# Fitting an antibody to the YopE regulator

How can an antibody cover greasy side chains while accommodating the charged glutamates beside them? This site on the YopE regulator of Yersinia enterocolitica presents both. All structures and binding outcomes here are computed predictions, not measurements.

Target: MYSFEQAITQLFQQLSLSIPDTIEPVIGVKVGEFACHITEHPVGQILMFTLPSLDNNNEKETLLSHNIFSQDILKPILSWDEVGGHPVLWNRQPLNNLDNNSLYTQLEMLVQGAERLQTSSLISPPRSFS

Starting antibody Fv: VH: QVQLQESGPGLVKPSETLSLTCTVSGFRVGDYDGHWVRQAPGKGLEWLGVIRDDGSTYYNTPFTSRLTISVDTSKNQFSLKLSSVTAADTAVYYCARERLVLISHWGQGTLVTVSS VL: EIVLTQSPDFQSVTPKEKVTITCRASQSVGIHLHWYQQKPDQSPKLLIKHINTLQSGIPSRFSGSGSGTDFTLTINSLEAEDAATYYCQQTDSDPYTFGQGTKLEIK

Predicted complex (target, then binder):
Amino acid sequence: MYSFEQAITQLFQQLSLSIPDTIEPVIGVKVGEFACHITEHPVGQILMFTLPSLDNNNEKETLLSHNIFSQDILKPILSWDEVGGHPVLWNRQPLNNLDNNSLYTQLEMLVQGAERLQTSSLISPPRSFS
Amino acid sequence: QVQLQESGPGLVKPSETLSLTCTVSGFRVGDYDGHWVRQAPGKGLEWLGVIRDDGSTYYNTPFTSRLTISVDTSKNQFSLKLSSVTAADTAVYYCARERLVLISHWGQGTLVTVSS
Amino acid sequence: EIVLTQSPDFQSVTPKEKVTITCRASQSVGIHLHWYQQKPDQSPKLLIKHINTLQSGIPSRFSGSGSGTDFTLTINSLEAEDAATYYCQQTDSDPYTFGQGTKLEIK
Repeated sequence: MYSFEQAITQLFQQLSLSIPDTIEPVIGVKVGEFACHITEHPVGQILMFTLPSLDNNNEKETLLSHNIFSQDILKPILSWDEVGGHPVLWNRQPLNNLDNNSLYTQLEMLVQGAERLQTSSLISPPRSFS
Repeated sequence: QVQLQESGPGLVKPSETLSLTCTVSGFRVGDYDGHWVRQAPGKGLEWLGVIRDDGSTYYNTPFTSRLTISVDTSKNQFSLKLSSVTAADTAVYYCARERLVLISHWGQGTLVTVSS
Repeated sequence: EIVLTQSPDFQSVTPKEKVTITCRASQSVGIHLHWYQQKPDQSPKLLIKHINTLQSGIPSRFSGSGSGTDFTLTINSLEAEDAATYYCQQTDSDPYTFGQGTKLEIK
């Protein structure tokens, strides 16, 4: 069973980052152009999120298709933050079932999802309603 | 989708400069570290060097006098130049992207032959 | 520079057998030891990252273990498609280095 601080320490070792003397409740990690945030929310769960850049030309159907149910529980979810007025891409997993690579994999999946949202603006899916 | 593709001449004469370009898509070249790795026919993988996201470079010791890695952000490319080549430089050359302290994607590789 | 020495250089193996490949580093690499598979005319393919974490899509017959300077790739119940060359790699420090490779052939 891991604490948030232990999980972050292990992640920072894997990323070859200096481990701070005090681990703040919300941790920022920049990966490429993506500012990623990591926190325990709710208690007992690790939430990671980033604010993706979305193409103004994307249709709602295209954006919603990113959220189709998946066998991968770490596949990020694209949501709209009504209070902040912006999209959020996020994933979450329980803290108490982590192994030594769980947070690395969660961050990898978050960044991979953000990369896909950028490139989907270059490829328009067929419009089809049934 | 992240992709890397090597391009350049497949044949280079001895003593000349080998010049290759890696064209990338699905990410911006200046946001991640870019690597070059080669493999002589029938031999193992040999790491050549890296251009980091801050523009700094590190070259493997045997190549420090002959190797230049550079980036062109306007074309979304990074490049390799290896001067004064010999037959020992005949190899498949791969470009690769590092993400999260791990090579996340490789190009398909391009064979360069050094021969008269 | 951190030298990675693999053993054996070659192995010819009967299908369904267990295969063990070792990698010894000249100094500690922490958790930054990874394993690749390469088939003829293909780019290297990541199998295992951070000593023991299986890359997505890699069959569970592959596993990794070790710490410090001594690392092992294991293939339980070898399949014919596992005939390939295997490399360890470290990303602890520049220059990144690879082991010399271990070629597996099927008897």

Numbering is sequential along each chain. Each design is compared with the baseline, the best design so far.

## The CDR-H3 tip and its neighbours

Problem: Heavy-chain Leu100 nestles among target Leu15, Val31, Tyr104, Leu107 and Glu108. What follows from heavy-chain L100E, with light-chain I31N/T53Y beside target Gln14 and Asn101?

Solution: The design ranks far worse, with no reliable pose. Burying a carboxylate in a largely hydrophobic pocket is a likely cost.

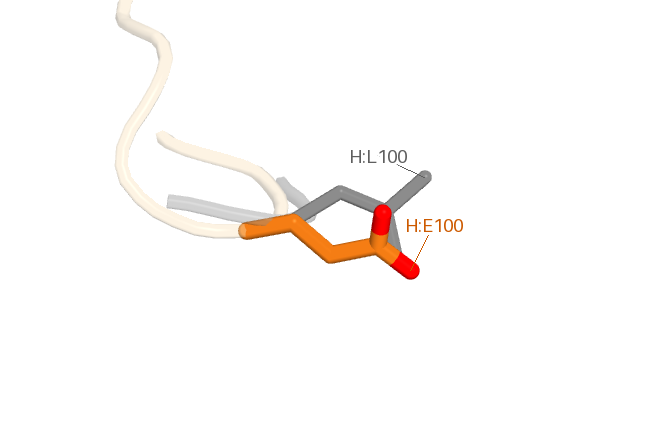
Heavy-chain L100E, old binder overlaid on the new pose, with the old side chain gray, the new orange and no target residue (blue elsewhere) close enough to draw. The close-ups each come from a single predicted structure, whose polar contacts are dashed; the discussion ignores those that don't recur across predictions.

Problem: Heavy-chain Arg97 pairs with target Glu115, and light-chain Thr53 hydrogen-bonds to target Asn101. How do heavy-chain R97K/L100I and light-chain T53N fare?

Solution: They rank worse. Lysine keeps the salt bridge and asparagine bonds to target Thr105, but isoleucine misses target Val31, suggesting that shape matters in the pocket.

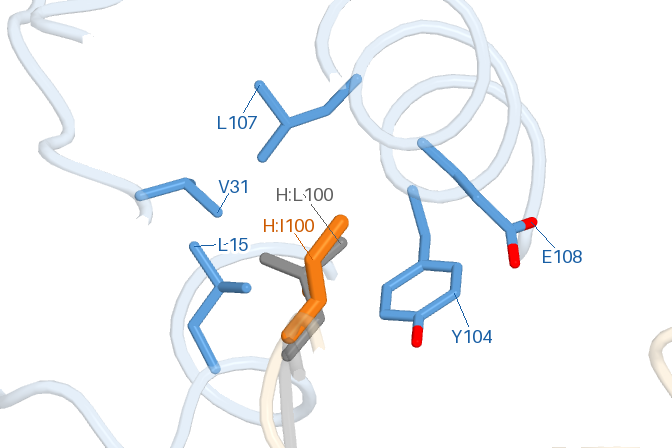
Heavy-chain L100I among target Leu15, Val31 and Tyr104.

Problem: Heavy-chain Gly26 grazes target Thr119, while heavy-chain Asp31 and Val101 touch target Gly32 and Leu15, respectively. What about heavy-chain G26Y/D31S/V101T?

Solution: This ranks worse. Tyrosine and threonine gain hydrogen bonds to the target backbone, but light-chain contacts with target Asn101 thin out, possibly offsetting them.

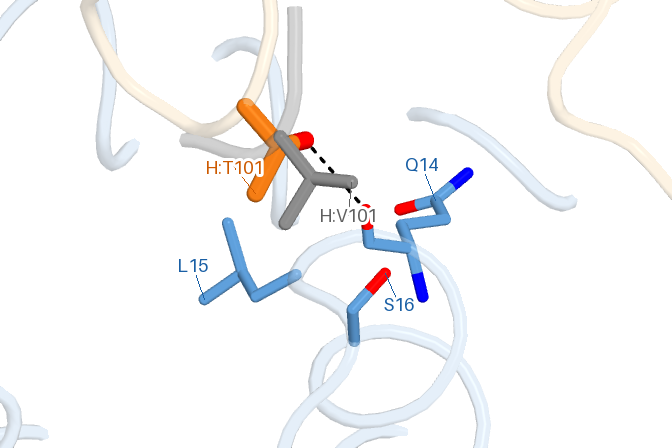
Heavy-chain V101T beside target Gln14, Leu15 and Ser16.

Problem: Heavy-chain Tyr32 bonds to target Glu115, and heavy-chain Val101 meets target Leu15. What happens with heavy-chain Y32V/V101W plus light-chain N52L, at a position without steady contact?

Solution: The ranking is far worse, and the pose uncertain. Tryptophan may be too bulky here.

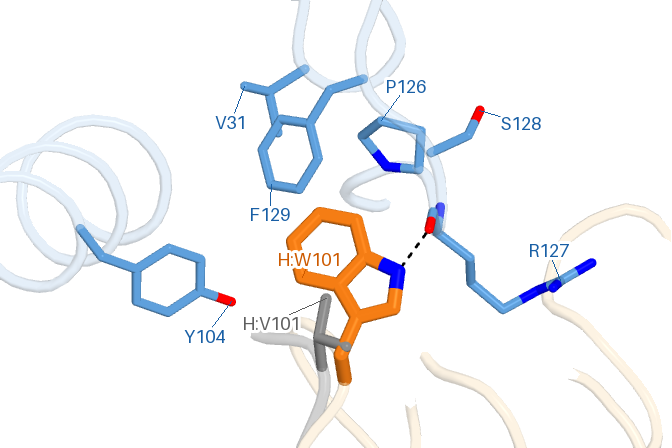
Heavy-chain V101W near target Val31, Tyr104 and Phe129, old binder overlaid on the new pose.

Problem: Heavy-chain Arg99 forms salt bridges with target Glu108 and Glu115. How does heavy-chain R99F/V101P with light-chain N52D compare?

Solution: It ranks far worse and finds no convincing placement. Proline might distort the loop, though its effect is not isolated.

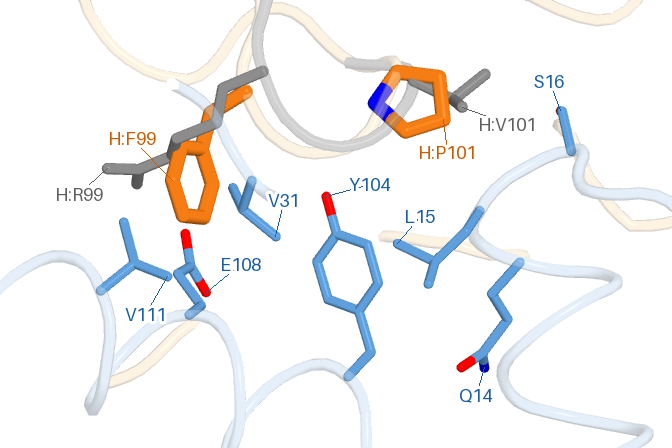
Heavy-chain R99F/V101P near target Leu15, Glu108 and Val111.

## The CDR-H1 and CDR-L1 edges

Problem: Light-chain His32 rests against target Gln14, while heavy-chain Gly26 and Leu102 only brush the target. What do heavy-chain G26H/L102V and light-chain H32L do?

Solution: Together they rank far worse. No dependable pose emerges, but leucine may suit this polar edge less than histidine.

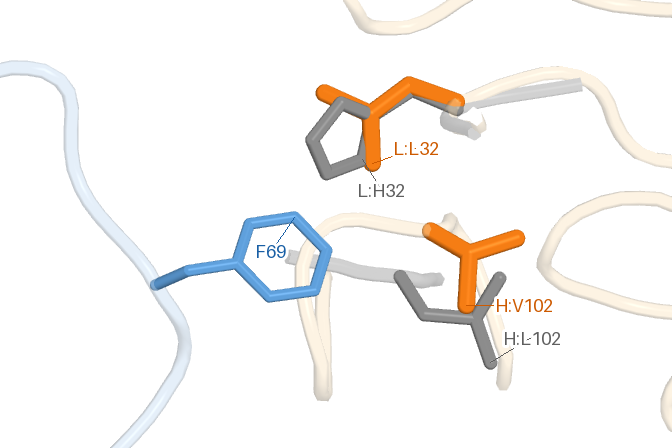
Light-chain H32L and heavy-chain L102V with target Phe69, old binder overlaid on the new pose.

Problem: Heavy-chain Arg28 pairs with target Glu33. What comes of heavy-chain G26S/R28N, with light-chain H32I beside target Gln14?

Solution: The design ranks far worse, its pose unresolved. Removing both a salt bridge and the histidine could loosen two edges at once.

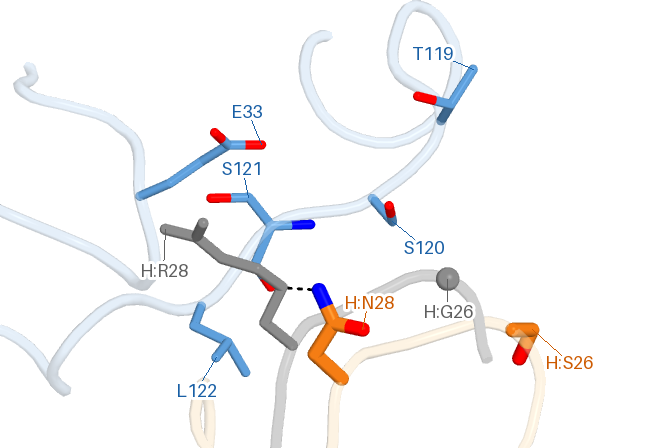
Heavy-chain G26S/R28N near target Glu33, Thr119 and Leu122.

Problem: Heavy-chain Asp31 lies near target Glu33, and light-chain Ile31 and Thr53 touch target Gln14 and Asn101. Where do heavy-chain D31A and light-chain I31V/T53N land?

Solution: They rank far better and become the baseline. Alanine packs against target Gly32 and Glu33, while both light-chain positions keep their partners. Relief of charge repulsion probably helps, although the earlier design containing heavy-chain D31S shows that removing this acid does not guarantee a gain.

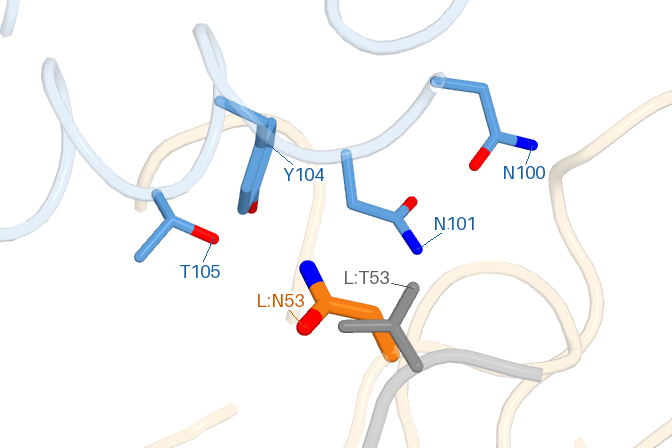
Light-chain T53N near target Asn101, Tyr104 and Thr105.

## The glutamates and the pocket

Problem: Heavy-chain Arg28 and Arg99 now pair with target Glu33 and Glu115, and light-chain Asp94 has no steady partner. What about heavy-chain R28S/R99F with light-chain D94S?

Solution: This ranks worse. Serine hydrogen-bonds to target Glu33 and phenylalanine covers target Glu108, Val111 and Gln112, perhaps too little to repay two lost salt bridges.

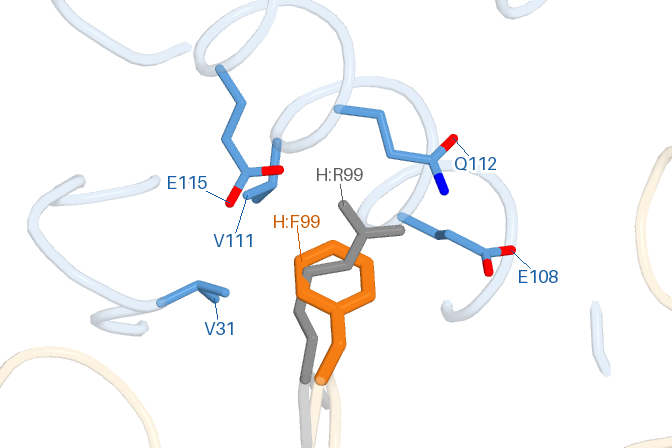
Heavy-chain R99F near target Glu108, Val111 and Gln112.

Problem: Heavy-chain Leu100 fills the pocket, heavy-chain Phe27 grazes target Gln118, and light-chain Asn52 bonds to target Asn101. How do heavy-chain F27Y/L100W and light-chain N52T perform?

Solution: They rank far worse. Tryptophan shifts toward target Leu17 and Val29, and heavy-chain Arg99 loses its salt bridge, suggesting that the large ring displaces the loop.

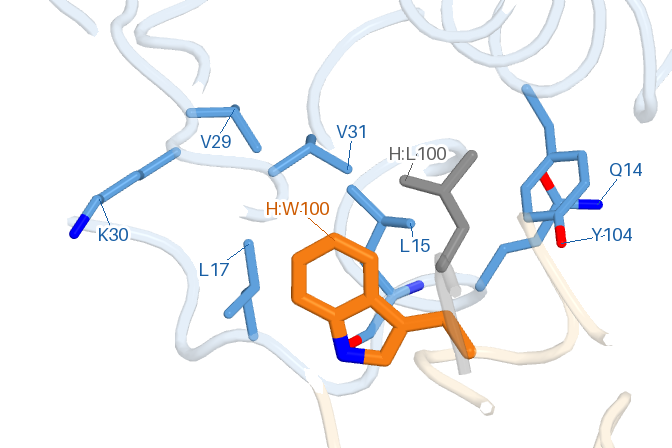
Heavy-chain L100W among target Leu15, Leu17 and Val29.

Problem: What if heavy-chain R28F/R99K and light-chain N52H alter the partners of target Glu33, Glu115 and Asn101, respectively?

Solution: The result ranks far worse, with no trustworthy pose. Lysine preserves one positive charge, but losing the other beside target Glu33 may hurt.

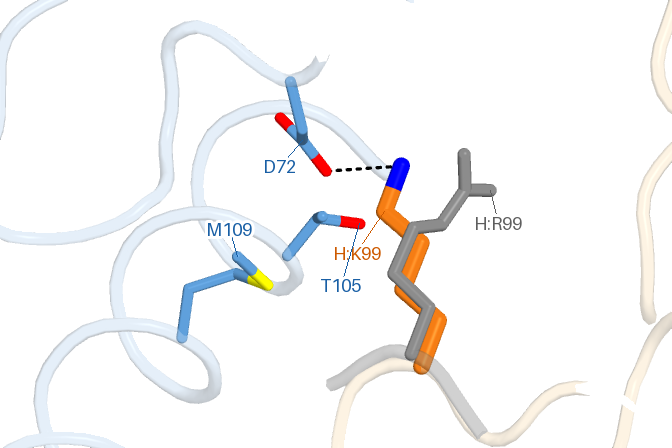
Heavy-chain R99K near target Asp72, Thr105 and Met109, old binder overlaid on the new pose.

Problem: Heavy-chain Arg28 and Ala31 touch target Glu33, and heavy-chain Arg99 meets target Glu115. What does heavy-chain R28S/A31D/R99E do?

Solution: It ranks far worse, and its placement is unclear. Two added acids facing glutamates make repulsion a likely cause.

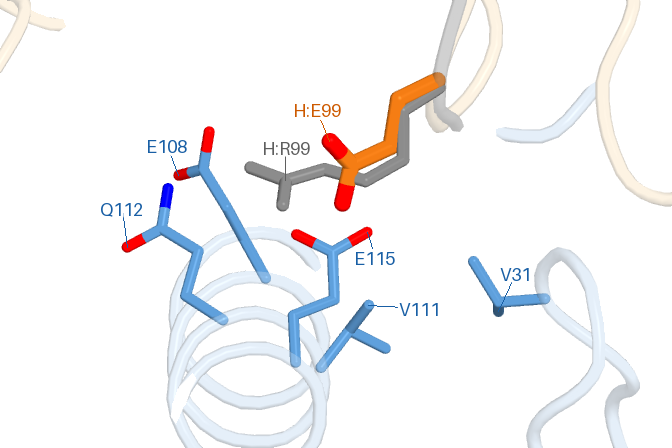
Heavy-chain R99E near target Glu108 and Glu115.

Problem: Heavy-chain Arg99 and Val101 contact target Glu115 and Leu15, while light-chain Thr91 lacks a steady partner. How do heavy-chain R99F/V101A and light-chain T91N compare?

Solution: Ranking slightly better, this becomes the baseline. Phenylalanine lies against target Val111 and Gln112, and alanine still reaches target Leu15. Nonpolar packing can apparently substitute for this salt bridge.

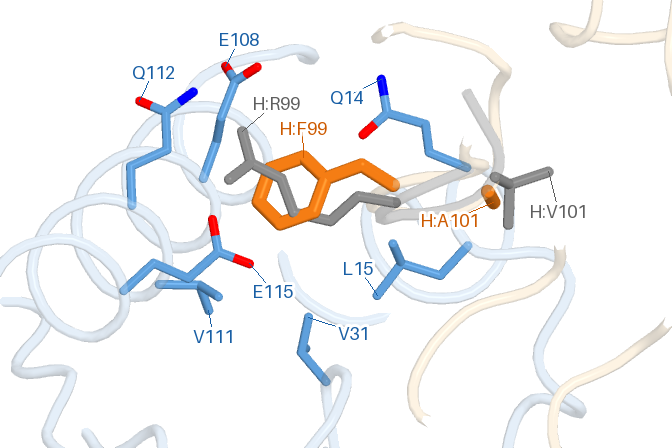
Heavy-chain R99F/V101A near target Leu15, Val111 and Gln112.

Problem: Light-chain His32 contacts target Gln13 and Gln14. What follows from light-chain H32N with heavy-chain R28H/L100Y, at the target Glu33 salt bridge and the pocket?

Solution: The design ranks far worse. Tyrosine leaves target Tyr104 and Leu107, asparagine makes only glancing contact, and the salt bridge becomes a hydrogen bond. All three may contribute.

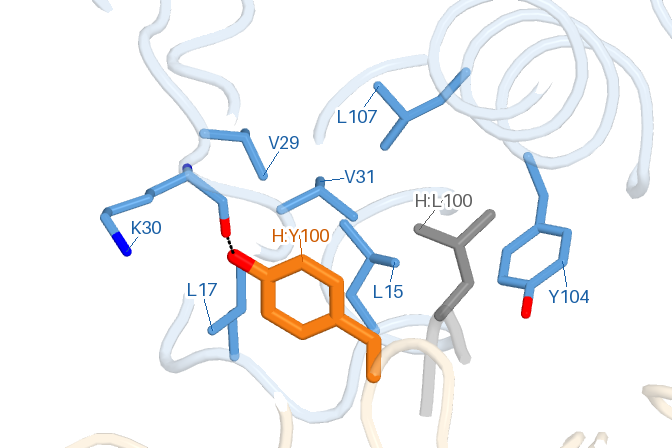
Heavy-chain L100Y among target Leu17, Val29 and Lys30.

## CDR-L2 and the surrounding loops

Problem: Light-chain Asn53 touches target Asn101, and light-chain Asp94 has no steady contact. What about light-chain N53S/D94K, with heavy-chain R28S opposite target Glu33?

Solution: This ranks slightly worse. Both serines keep their partners, but a hydrogen bond to target Glu33 probably offers less than arginine's salt bridge.

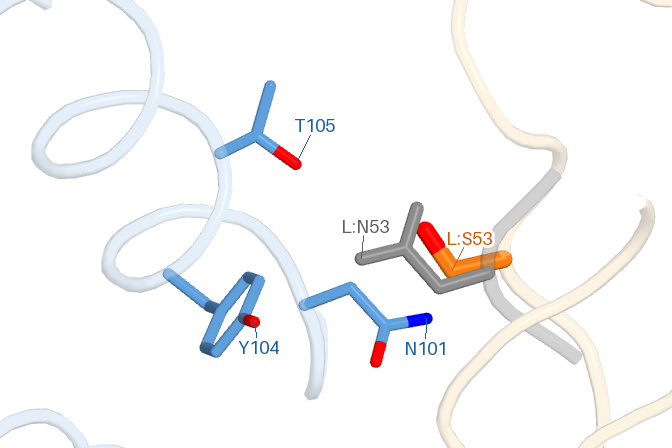
Light-chain N53S near target Asn101, Tyr104 and Thr105.

Problem: Heavy-chain Phe99 covers target Val111 and Gln112. How do heavy-chain R28V/F99Y and light-chain N52H fare, also changing partners of target Glu33 and Asn101?

Solution: They rank worse. Tyrosine adds hydrogen bonds to the target backbone and histidine bonds to target Asn100, but lost salt bridges to target Glu33 and Glu108 may outweigh these.

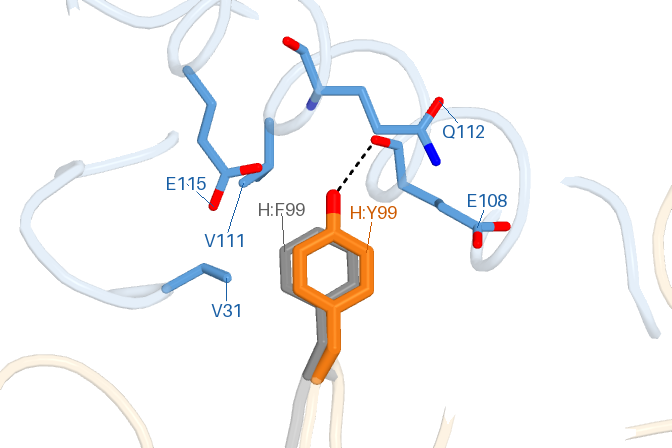
Heavy-chain F99Y near target Glu108, Val111 and Gln112.

Problem: Heavy-chain Tyr32 bonds to target Glu115, heavy-chain Leu102 skims target Tyr104, and light-chain His50 contacts target Gln14 and Tyr104. What do heavy-chain Y32S/L102T and light-chain H50V change?

Solution: The ranking is about level, so the baseline stays. Serine loses steady contact and valine keeps only target Gln14, but threonine bonds to target Tyr104, perhaps compensating.

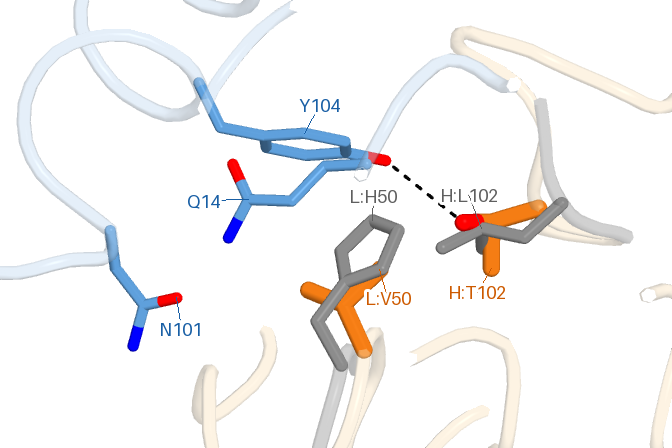
Light-chain H50V and heavy-chain L102T near target Gln14, Asn101 and Tyr104.

Problem: Light-chain Gly30 has no steady partner, and light-chain Asn52 bonds to target Asn101. What comes of light-chain G30S/N52D, with heavy-chain L102V beside target Tyr104?

Solution: The design ranks slightly better and is carried forward. Aspartate keeps the bond, valine remains peripheral, and serine adds a hydrogen bond to target Gln13, a plausible source of the gain.

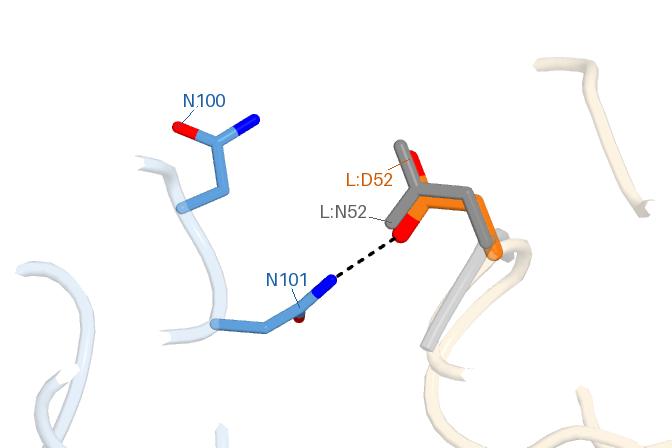
Light-chain N52D beside target Asn100 and Asn101.

Problem: Heavy-chain Gly26 and Phe27 brush target Glu115, while heavy-chain Leu100 occupies the pocket. Where does heavy-chain G26K/F27W/L100M rank?

Solution: It ranks about the same, leaving the baseline unchanged. Lysine and tryptophan hardly engage the target. Methionine reproduces leucine's contacts, probably because it is flexible and similar in size.

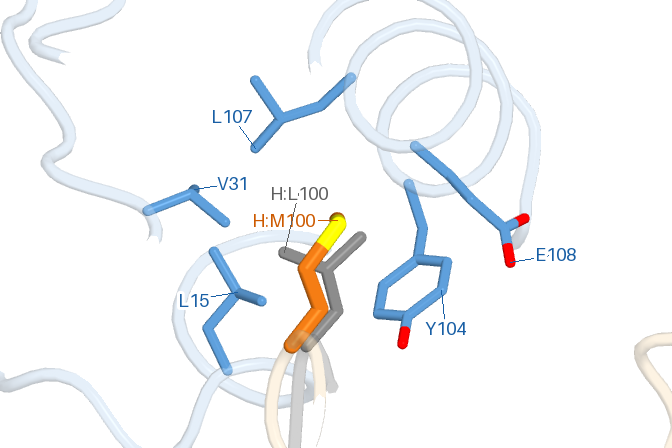
Heavy-chain L100M among target Leu15, Val31, Tyr104 and Leu107.

## The whole interface

The best design carries heavy-chain D31A/R99F/V101A/L102V and light-chain G30S/I31V/N52D/T53N/T91N. It ranks far better than the start, with a confidently predicted interface.

Final sequence: VH: QVQLQESGPGLVKPSETLSLTCTVSGFRVGAYDGHWVRQAPGKGLEWLGVIRDDGSTYYNTPFTSRLTISVDTSKNQFSLKLSSVTAADTAVYYCAREFLAVISHWGQGTLVTVSS VL: EIVLTQSPDFQSVTPKEKVTITCRASQSVSVHLHWYQQKPDQSPKLLIKHIDNLQSGIPSRFSGSGSGTDFTLTINSLEAEDAATYYCQQNDSDPYTFGQGTKLEIK

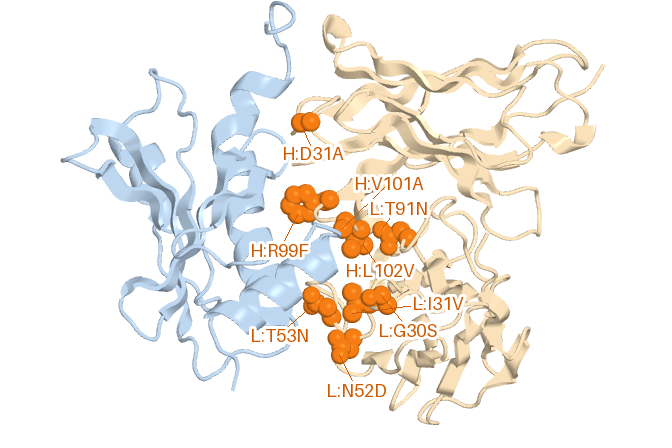
The final complex, target pale blue and binder pale orange, with side chains that differ from the start as orange spheres.

Because replacements come in groups, individual preferences remain inferences. At the centre, the predictions favor leucine or methionine at heavy-chain 100, within the pocket lined by target Leu15, Val31, Tyr104 and Leu107. Phenylalanine at heavy-chain 99 and a small nonpolar residue at heavy-chain 101 suit its flanks.

Around the pocket, they favor heavy-chain Arg28, heavy-chain Arg97 and light-chain Lys49 facing target Glu33, Glu115 and Glu108, respectively, with a small, uncharged alanine at heavy-chain 31. Light-chain Ser30 and His32 suit target Gln13 and Gln14, and polar residues at light-chain 52 and 53 suit target Asn101.

The predictions argue against acids facing the glutamates, charge or large rings at heavy-chain 100, tryptophan or proline at heavy-chain 101, and giving up heavy-chain Arg28 or light-chain His32.